Q: A tryptophan, the next-to-last residue of its chain, stands out in this site on a gamma-glutamylcyclotransferase family protein from Strongyloidea. The target sequence is: MTITLPIRVFVYGTLKRGEPNANVMTETEGQHRFLGTGRTKTPFPLIVASKYNIPFVLNEPGKGYQVEGEVYEIDDVKLKVLDDLEAYPTLYWRQIESIVMENNTEISAWIYLMRKWRPDIYESATPMMSNYSSKGSHGKEYVSSENCQNDDDLWN

The starting design, an 83-residue minibinder, is: NPETRKERLIRLSRKLLDKLKERYEELKAKDENSEETKDLKEFIDQAEKKIEKYESGEGKNIPVAQYEALFLRLYIYLFYYNP

Computed backbone of the complex, before any changes:
């Protein structure tokens, strides 16, 4: 008998295992269980942008690549943690997408993405990619808040 | 006493929030009932609640990663989001 959690979430950025915010999954309230790795069935743009080198998935289905990432099973308590972290629904949106797992099974999971963005987001972004790493193989290493020292850093 | 990382993140978050409040007043003057105005108001209210919580005694137990997430979400809304 397998005990499952009611909700699946697909993470593609800093929440992945070995990435800077992986501890949000493991150290905040609520239940979680790592299910495996996979990729979105539908392609989406995945870019790294802003001076903080943040990964974004943009809601332009059919553009970019099948996004690689990780699926967790979670409970409602953890979902509220993630919604709060992502500022859903006022900033990030989430929707159900089909994920093709490594064993080729298809499952449904929530994915957080941006559905509205300023067109100039692409001007400072990497090319679209299939897999994110904070180590910056794409040339833009993740920048912690330690690099923002004062007001001038915000506006420049 | 030097400013802690949490204190700096909250101070910077308030600067971003103040700018978003200025934008809200401009949008409200043009069309108080637009989706853009309503979305921004809700985002501001949620951000204000988080800042108040983080500045309270509860903030002591909140990991710095969540302070950073608050800061980055305010930054993203101001510069990259287009409702």
């Amino acid at each position: 008998m397998t005990i499952t959690l009611p909700i699946r979430v697909f993470v593609y950025g800093t929440l992945k295992r070995g990435e800077p915010n992986a501890n949000v999954m493991t150290e905040t309230e609520g239940q979680h269980r790592f299910l495996g790795t996979g990729r979105t069935k539908t392609p989406f743009p995945l870019i790294v942008a802003s001076k903080y080198n943040i990964p974004f998935v943009l809601n332009e289905p059919g553009k970019g690549y099948q996004v690689e990432g990780e699926v967790y099973e979670i409970d409602d308590v953890k979902l509220k943690v993630l919604d709060d972290l992502e500022a859903y629904p006022t900033l990030y949106w989430r929707q159900i997408e089909s994920i093709v797992m490594e064993n080729n099974t298809e499952i449904s999971a929530w994915i957080y993405l941006m559905r509205k963005w300023r067109p100039d987001i692409y001007e400072s972004a990497t090319p679209m990619m299939s897999n994110y790493s904070s180590k910056g193989s794409h040339g833009k290493e993740y920048v912690s808040s330690e690099n923002c020292q004062n007001d001038d850093d915000l506006w420049n | 006493n030097p400013e802690t990382r949490k204190e700096r993140l909250i101070r910077l978050s308030r600067k971003l929030l103040d700018k978003l409040k200025e934008r809200y007043e401009e949008l409200k003057a043009k069309d108080e009932n637009s989706e853009e105005t309503k979305d921004l108001k809700e985002f501001i209210d949620q951000a204000e609640k988080k800042i108040e919580k983080y500045e309270s005694g509860e903030g002591k137990n909140i990991p710095v990663a969540q302070y950073e997430a608050l800061f980055l979400r305010l930054y993203i809304y101001l510069f990259y989001y287009n409702p």

How are mutations to it judged?

A: Every structure and outcome here comes from computation, and none from an experiment. Each step mutates the running best, and only an improvement is carried forward. Residues belong to the binder unless marked as the target's.

Q: What does Q66F+F71V, both in helix 4, do?

A: Predicted affinity falls sharply. F71 rests against target Y52 and L154, whereas the small V71 holds no steady contact. Q66 only grazes the target, but F66 settles against target T28 and E29, and the binder shifts position. Either the lost ring or the new one could drive that shift. The start remains the running best.

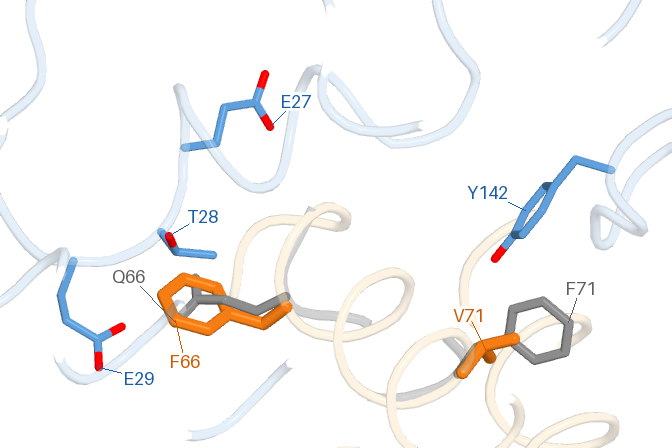
Q66F+F71V near target E27, T28, E29 and Y142, with the old binder laid onto the new pose, old side chains gray, new ones orange and target residues blue. These views use one predicted model apiece and draw its polar contacts as dashes; only those that persist from model to model count as bonds in the text.

Q: And R73L+L78A, in the same helix?

A: This variant is expected to be a much weaker binder. R73 forms a salt bridge with target E86, hydrogen-bonds to the backbone of target L85, and lies against target A87, L91 and Y92. Leucine keeps only the contact with target A87. Position 78 is marginal before and after, so losing the arginine is the likelier cause.

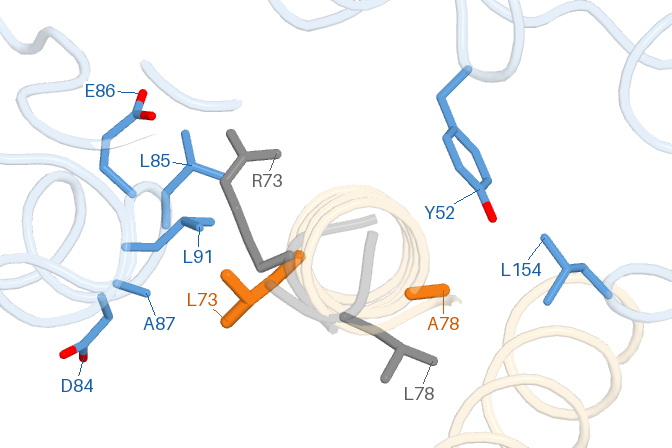
R73L+L78A with target Y52, L85, E86, A87, L91 and L154.

Q: How about R8S+R73W, in helices 1 and 4?

A: Computed binding goes down. W73 keeps the hydrogen bond to target L85 and still meets target A87 and L91, but an uncharged ring cannot replace the salt bridge. S8 gives up the hydrogen bond from R8 to the backbone of target C148, and E68 loses its own to target S145. Both mutations may contribute.

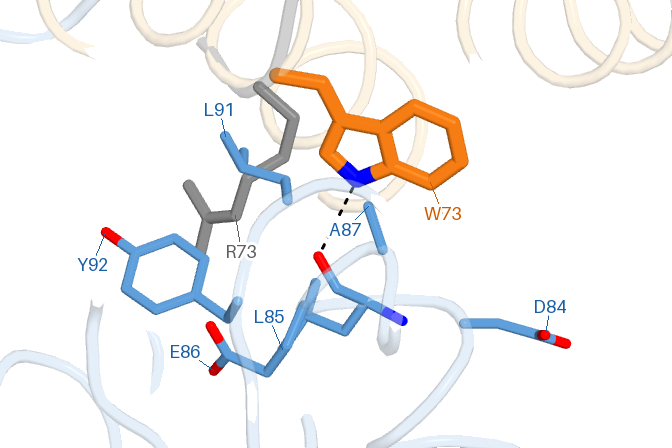
R73W beside target L85, E86, A87, L91 and Y92.

Q: What comes of L12Y+N82S, in helix 1 and the terminal loop?

A: Predicted affinity is about the same. Y12 retains the leucine's contacts with target C148 and L154 and adds target D151, while S82 sits against target W117 and R118 as asparagine does. Gains and losses elsewhere may cancel. There seems to be room for a ring at position 12, but neither mutation is kept.

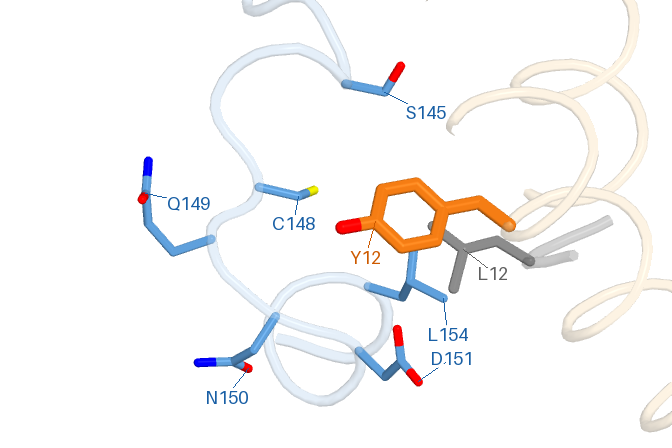
L12Y among target C148, D151 and L154.

Q: What about F71L+N82D?

A: The variant is far less likely to bind, by the model. L71 fails to hold target Y52 and L154, and D82 leaves target W117 and R118 for a salt bridge with target K51. The binder moves, taking E42 and F43 off target T90. Hydrophobic character alone may be insufficient at position 71, though the new charge could also pull the binder aside.

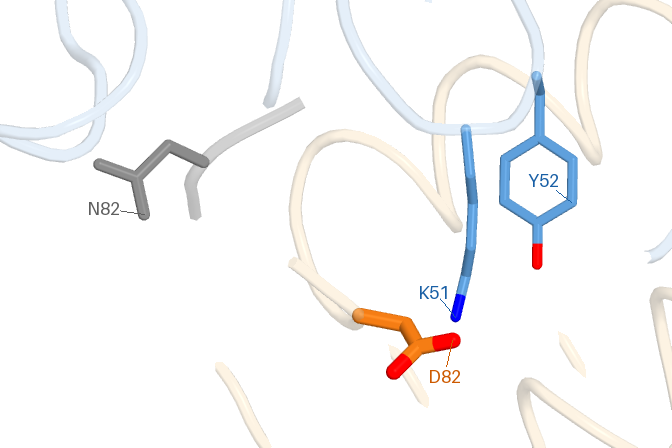
N82D near target K51 and Y52, with the old binder laid onto the new pose.

Q: How does R5D+R11I, both in helix 1, fare?

A: Computed binding hardly changes. The salt bridges from R5 to target E146 and from R11 to target D151 both vanish, and D5 even puts a negative charge near that glutamate. These pairs apparently add little, as is common for charges exposed to water.

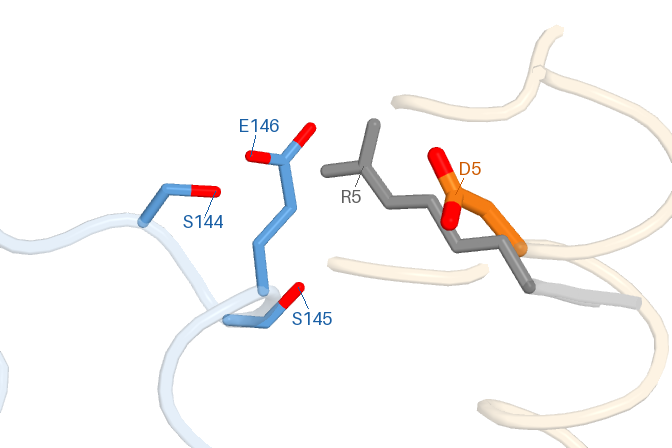
R5D next to target S144, S145 and E146.

Q: And F71M+P83R, in helix 4 and at the chain's end?

A: Predicted affinity stays roughly level. M71 loses target L154 but remains against target Y52. P83 only brushes target K116, and R83 finds no lasting partner. Methionine, long and flexible, holds the tyrosine that the valine and leucine variants lose, which suggests that reaching it is what matters at position 71.

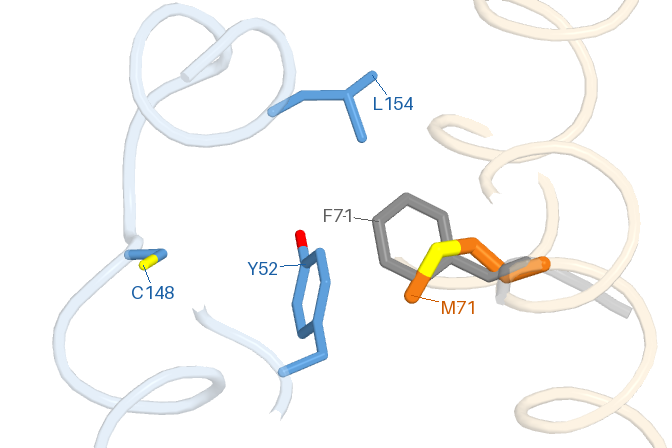
F71M with target Y52, C148 and L154.

Q: What happens with R11I+L12R?

A: The variant is about as likely to bind, by the model. I11 again drops the salt bridge to target D151. R12 keeps the leucine's contact with target L154, pairs with target D151 and D153, and hydrogen-bonds to target Y52 and the backbone of target N150. Arginine suits this acidic stretch, but the cost of shedding water may offset its new bonds.

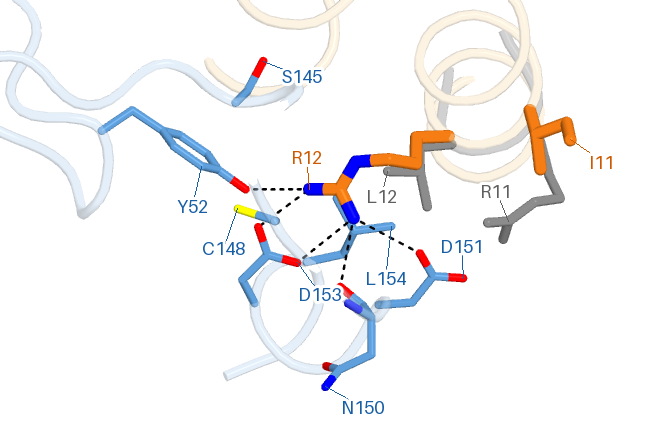
R11I+L12R facing target Y52, N150, D151, D153 and L154.

Q: What is the effect of R73V+Y77T, both in helix 4?

A: Predicted affinity is much lower. V73 touches target L85 and E86 but can form neither the arginine's hydrogen bond nor its salt bridge. Y77 leans on target L91, which T77 scarcely reaches. With two side chains shortened around that leucine, lost packing probably compounds the lost polar bonds.

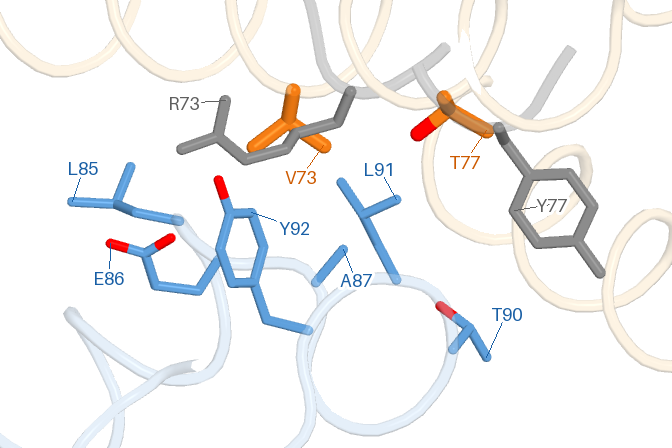
R73V+Y77T near target L85, E86, L91 and Y92.

Q: And L12A+Y75G, in helices 1 and 4?

A: Computed binding drops steeply. In the running best, L12 meets target C148 and L154, and Y75 meets target K51 and Y52. The variant cannot be placed reliably on the target, so there are no new contacts to read. Both mutations remove packing surface, and glycine may also destabilize the helix.

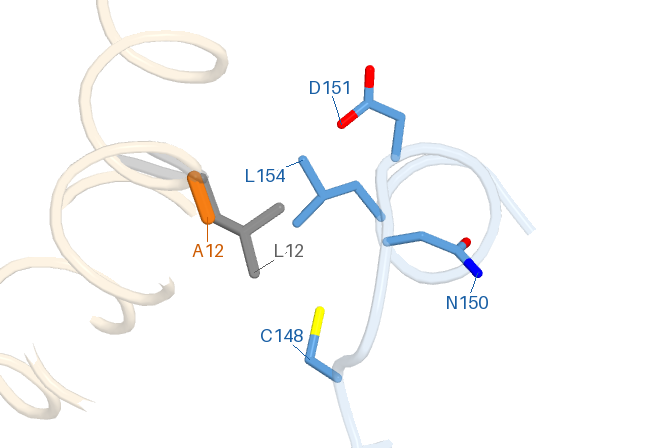
L12A near target C148, D151 and L154, with the variant laid onto the earlier design's pose.

Q: What does R8L+K50L, in helices 1 and 2, give?

A: It is expected to be a weaker binder. K50 makes a salt bridge with target D84 and a hydrogen bond to its backbone, while leucine merely rests against it. L8 trades the hydrogen bond to target C148 for contact with target Q149, and R5 loses its salt bridge. The missing polar bonds plausibly explain the decline, though the two mutations cannot be separated.

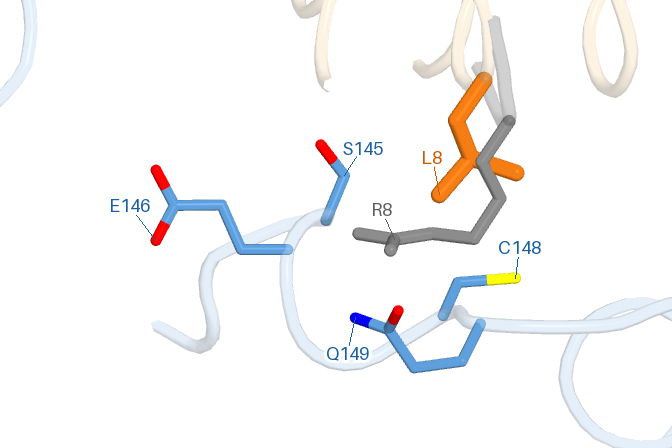
R8L beside target S145, E146, C148 and Q149.

Q: How about Q46T+K50R, both in helix 2?

A: Predicted affinity is essentially unchanged. T46 loses the glutamine's hydrogen bond to target T90, while R50 preserves both of the lysine's polar bonds to target D84 and also presses against it. Either positive side chain seems to serve here. The start is still the running best.

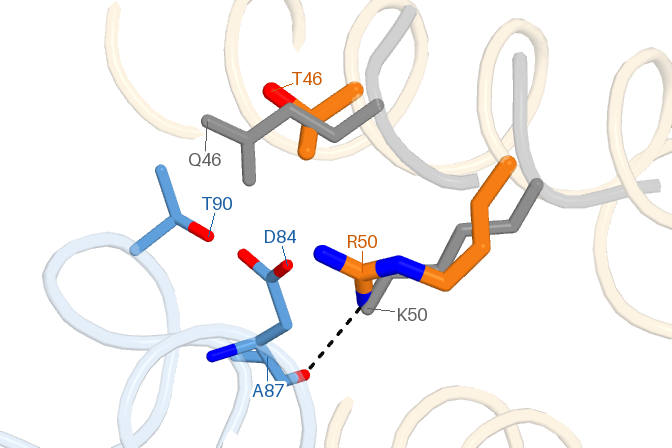
Q46T+K50R with target D84, A87 and T90.

Q: What follows from K50I+L72E, in helices 2 and 4?

A: Predicted affinity falls. I50 loses the polar bonds to target D84. L72 lies against target Y52 and I54, whereas E72 keeps the isoleucine, leaves that tyrosine and hydrogen-bonds to target Y142. The lost salt bridge and a charge placed in hydrophobic surroundings are both plausible costs.

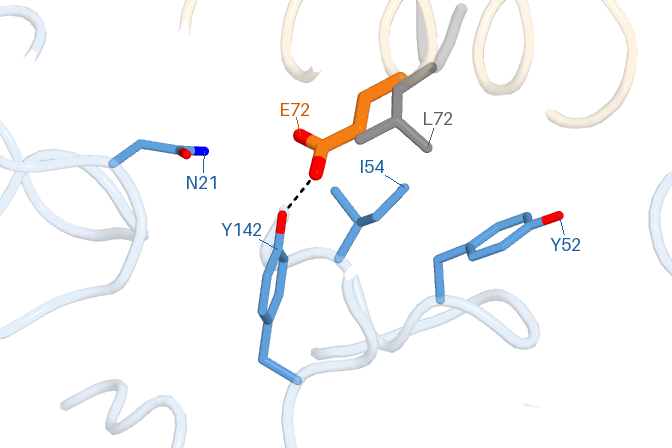
L72E among target N21, Y52, I54 and Y142.

Q: And L9M+R73F, in helices 1 and 4?

A: By the model, this variant is much less likely to bind. Position 9 has little contact with the target either way. F73 covers much of the arginine's patch, touching target L85, E86, L91 and Y92, but has no hydrogen bond or salt bridge. Bulk alone appears inadequate, which fits the milder decline with tryptophan, the replacement that keeps the hydrogen bond.

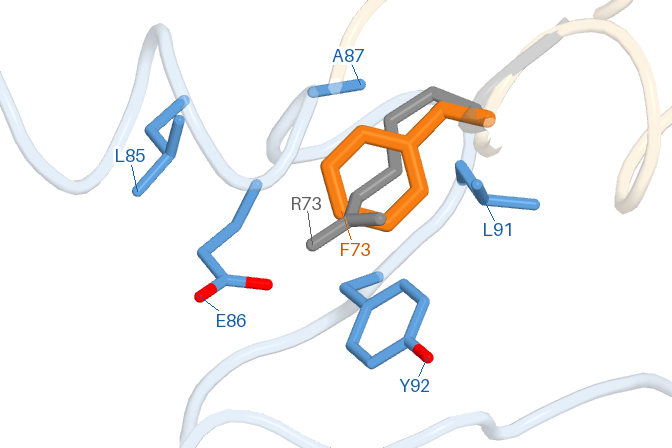
R73F against target L85, E86, A87, L91 and Y92.

Q: What does E42A+N82P, in helix 2 and the terminal loop, do?

A: Predicted affinity rises, and this variant becomes the running best. A42 largely withdraws from target T90, which E42 touches. P82 lies against target K116 and W117, where N82 meets target W117 and R118, and neighboring Y81 gains a backbone hydrogen bond to target R118. Proline may stiffen the loop in a favorable shape, but removing the glutamate could also help.

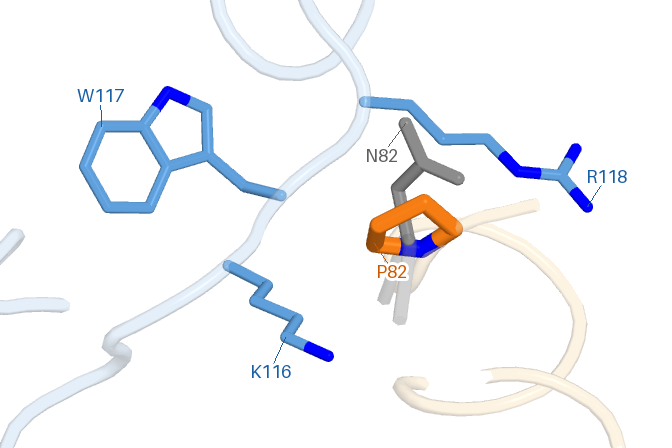
N82P alongside target K116, W117 and R118.

Q: On that background, how does Y75M+I76L, in helix 4, fare?

A: Computed binding goes far down, so neither mutation is kept. M75 retains target Y52 but exchanges target K51 for target Y142. L76 retains target I54 and F56, but leaves target L91 and M114 for target Y92. The binder also shifts. Although both new side chains are hydrophobic, this surface seems sensitive to shape at one or both positions.

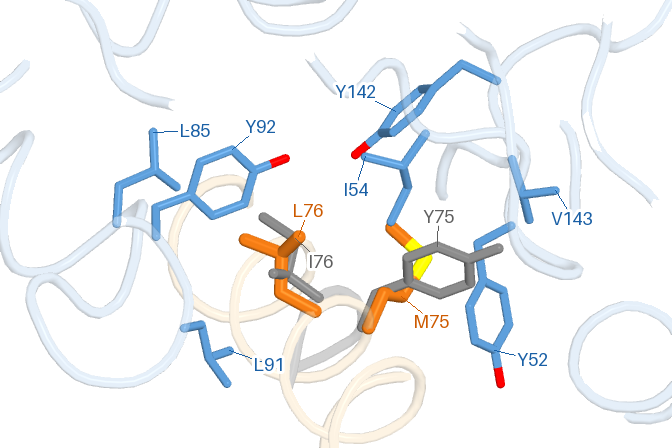
Y75M+I76L near target Y52, I54, L91, Y92 and Y142, with the old binder laid onto the new pose.

Q: And A47Q+P83Q, in helix 2 and at the chain's end?

A: Predicted affinity is higher, making this the running best. A47 has no steady contact, and Q47 only skims target A87 and T90. Q83 loses the backbone hydrogen bond that P83 makes to target R118 in the previous running best. These contacts do not explain the gain, which may be indirect: E35 now forms a salt bridge with target K116, and Q46 settles against target T90 and hydrogen-bonds to the backbone of target Y88.

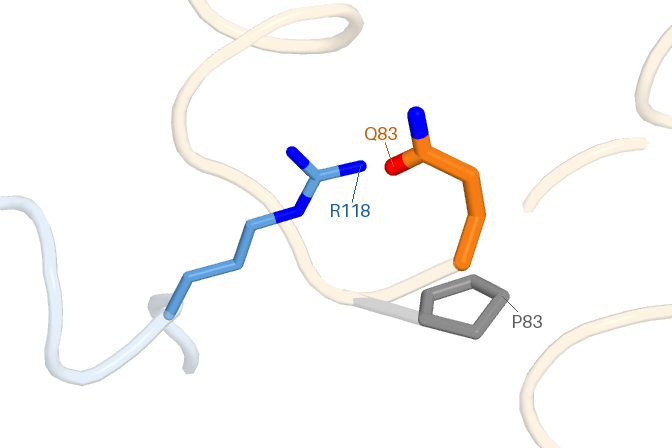
P83Q next to target R118.

Q: Which design is best overall?

A: The one carrying E42A+A47Q+N82P+P83Q. It is expected to be a much stronger binder than the start, and its interface is predicted with confidence. Its sequence is: NPETRKERLIRLSRKLLDKLKERYEELKAKDENSEETKDLKAFIDQQEKKIEKYESGEGKNIPVAQYEALFLRLYIYLFYYPQ

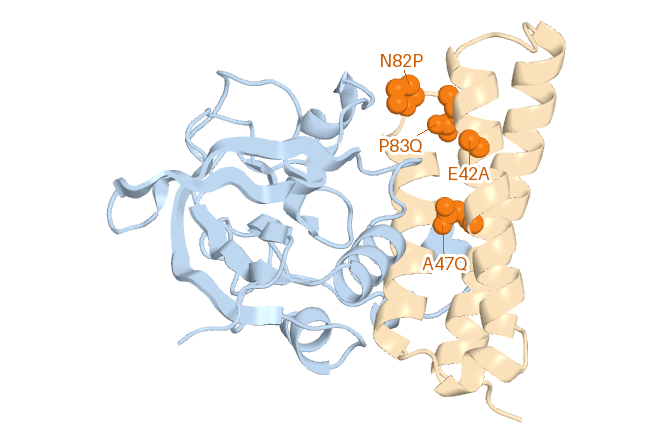
The whole final complex, with the target pale blue, the binder pale orange and side chains that differ from the start as orange spheres.

Q: What does this target want from a binder?

A: Because the mutations come in pairs, each position's role is an inference, but the predictions favor an interface carried by helix 4. They favor arginine at 73, joining target E86 and the backbone of target L85, and phenylalanine or methionine at 71 to reach target Y52. Beside these, they favor keeping L72, Y75, I76 and Y77 over the hydrophobic surface of target Y52, I54, F56 and L91.

Around that core, they favor lysine or arginine at 50 for target D84, alanine at 42 together with proline at 82, and glutamines together at 47 and 83. Positions 5 and 11 tolerate losing their charge pairs, and 12 accepts other large side chains. They disfavor uncharged replacements at 73 or 50, branched aliphatic residues at 71, a negative charge at 72, and removal of the ring at 75.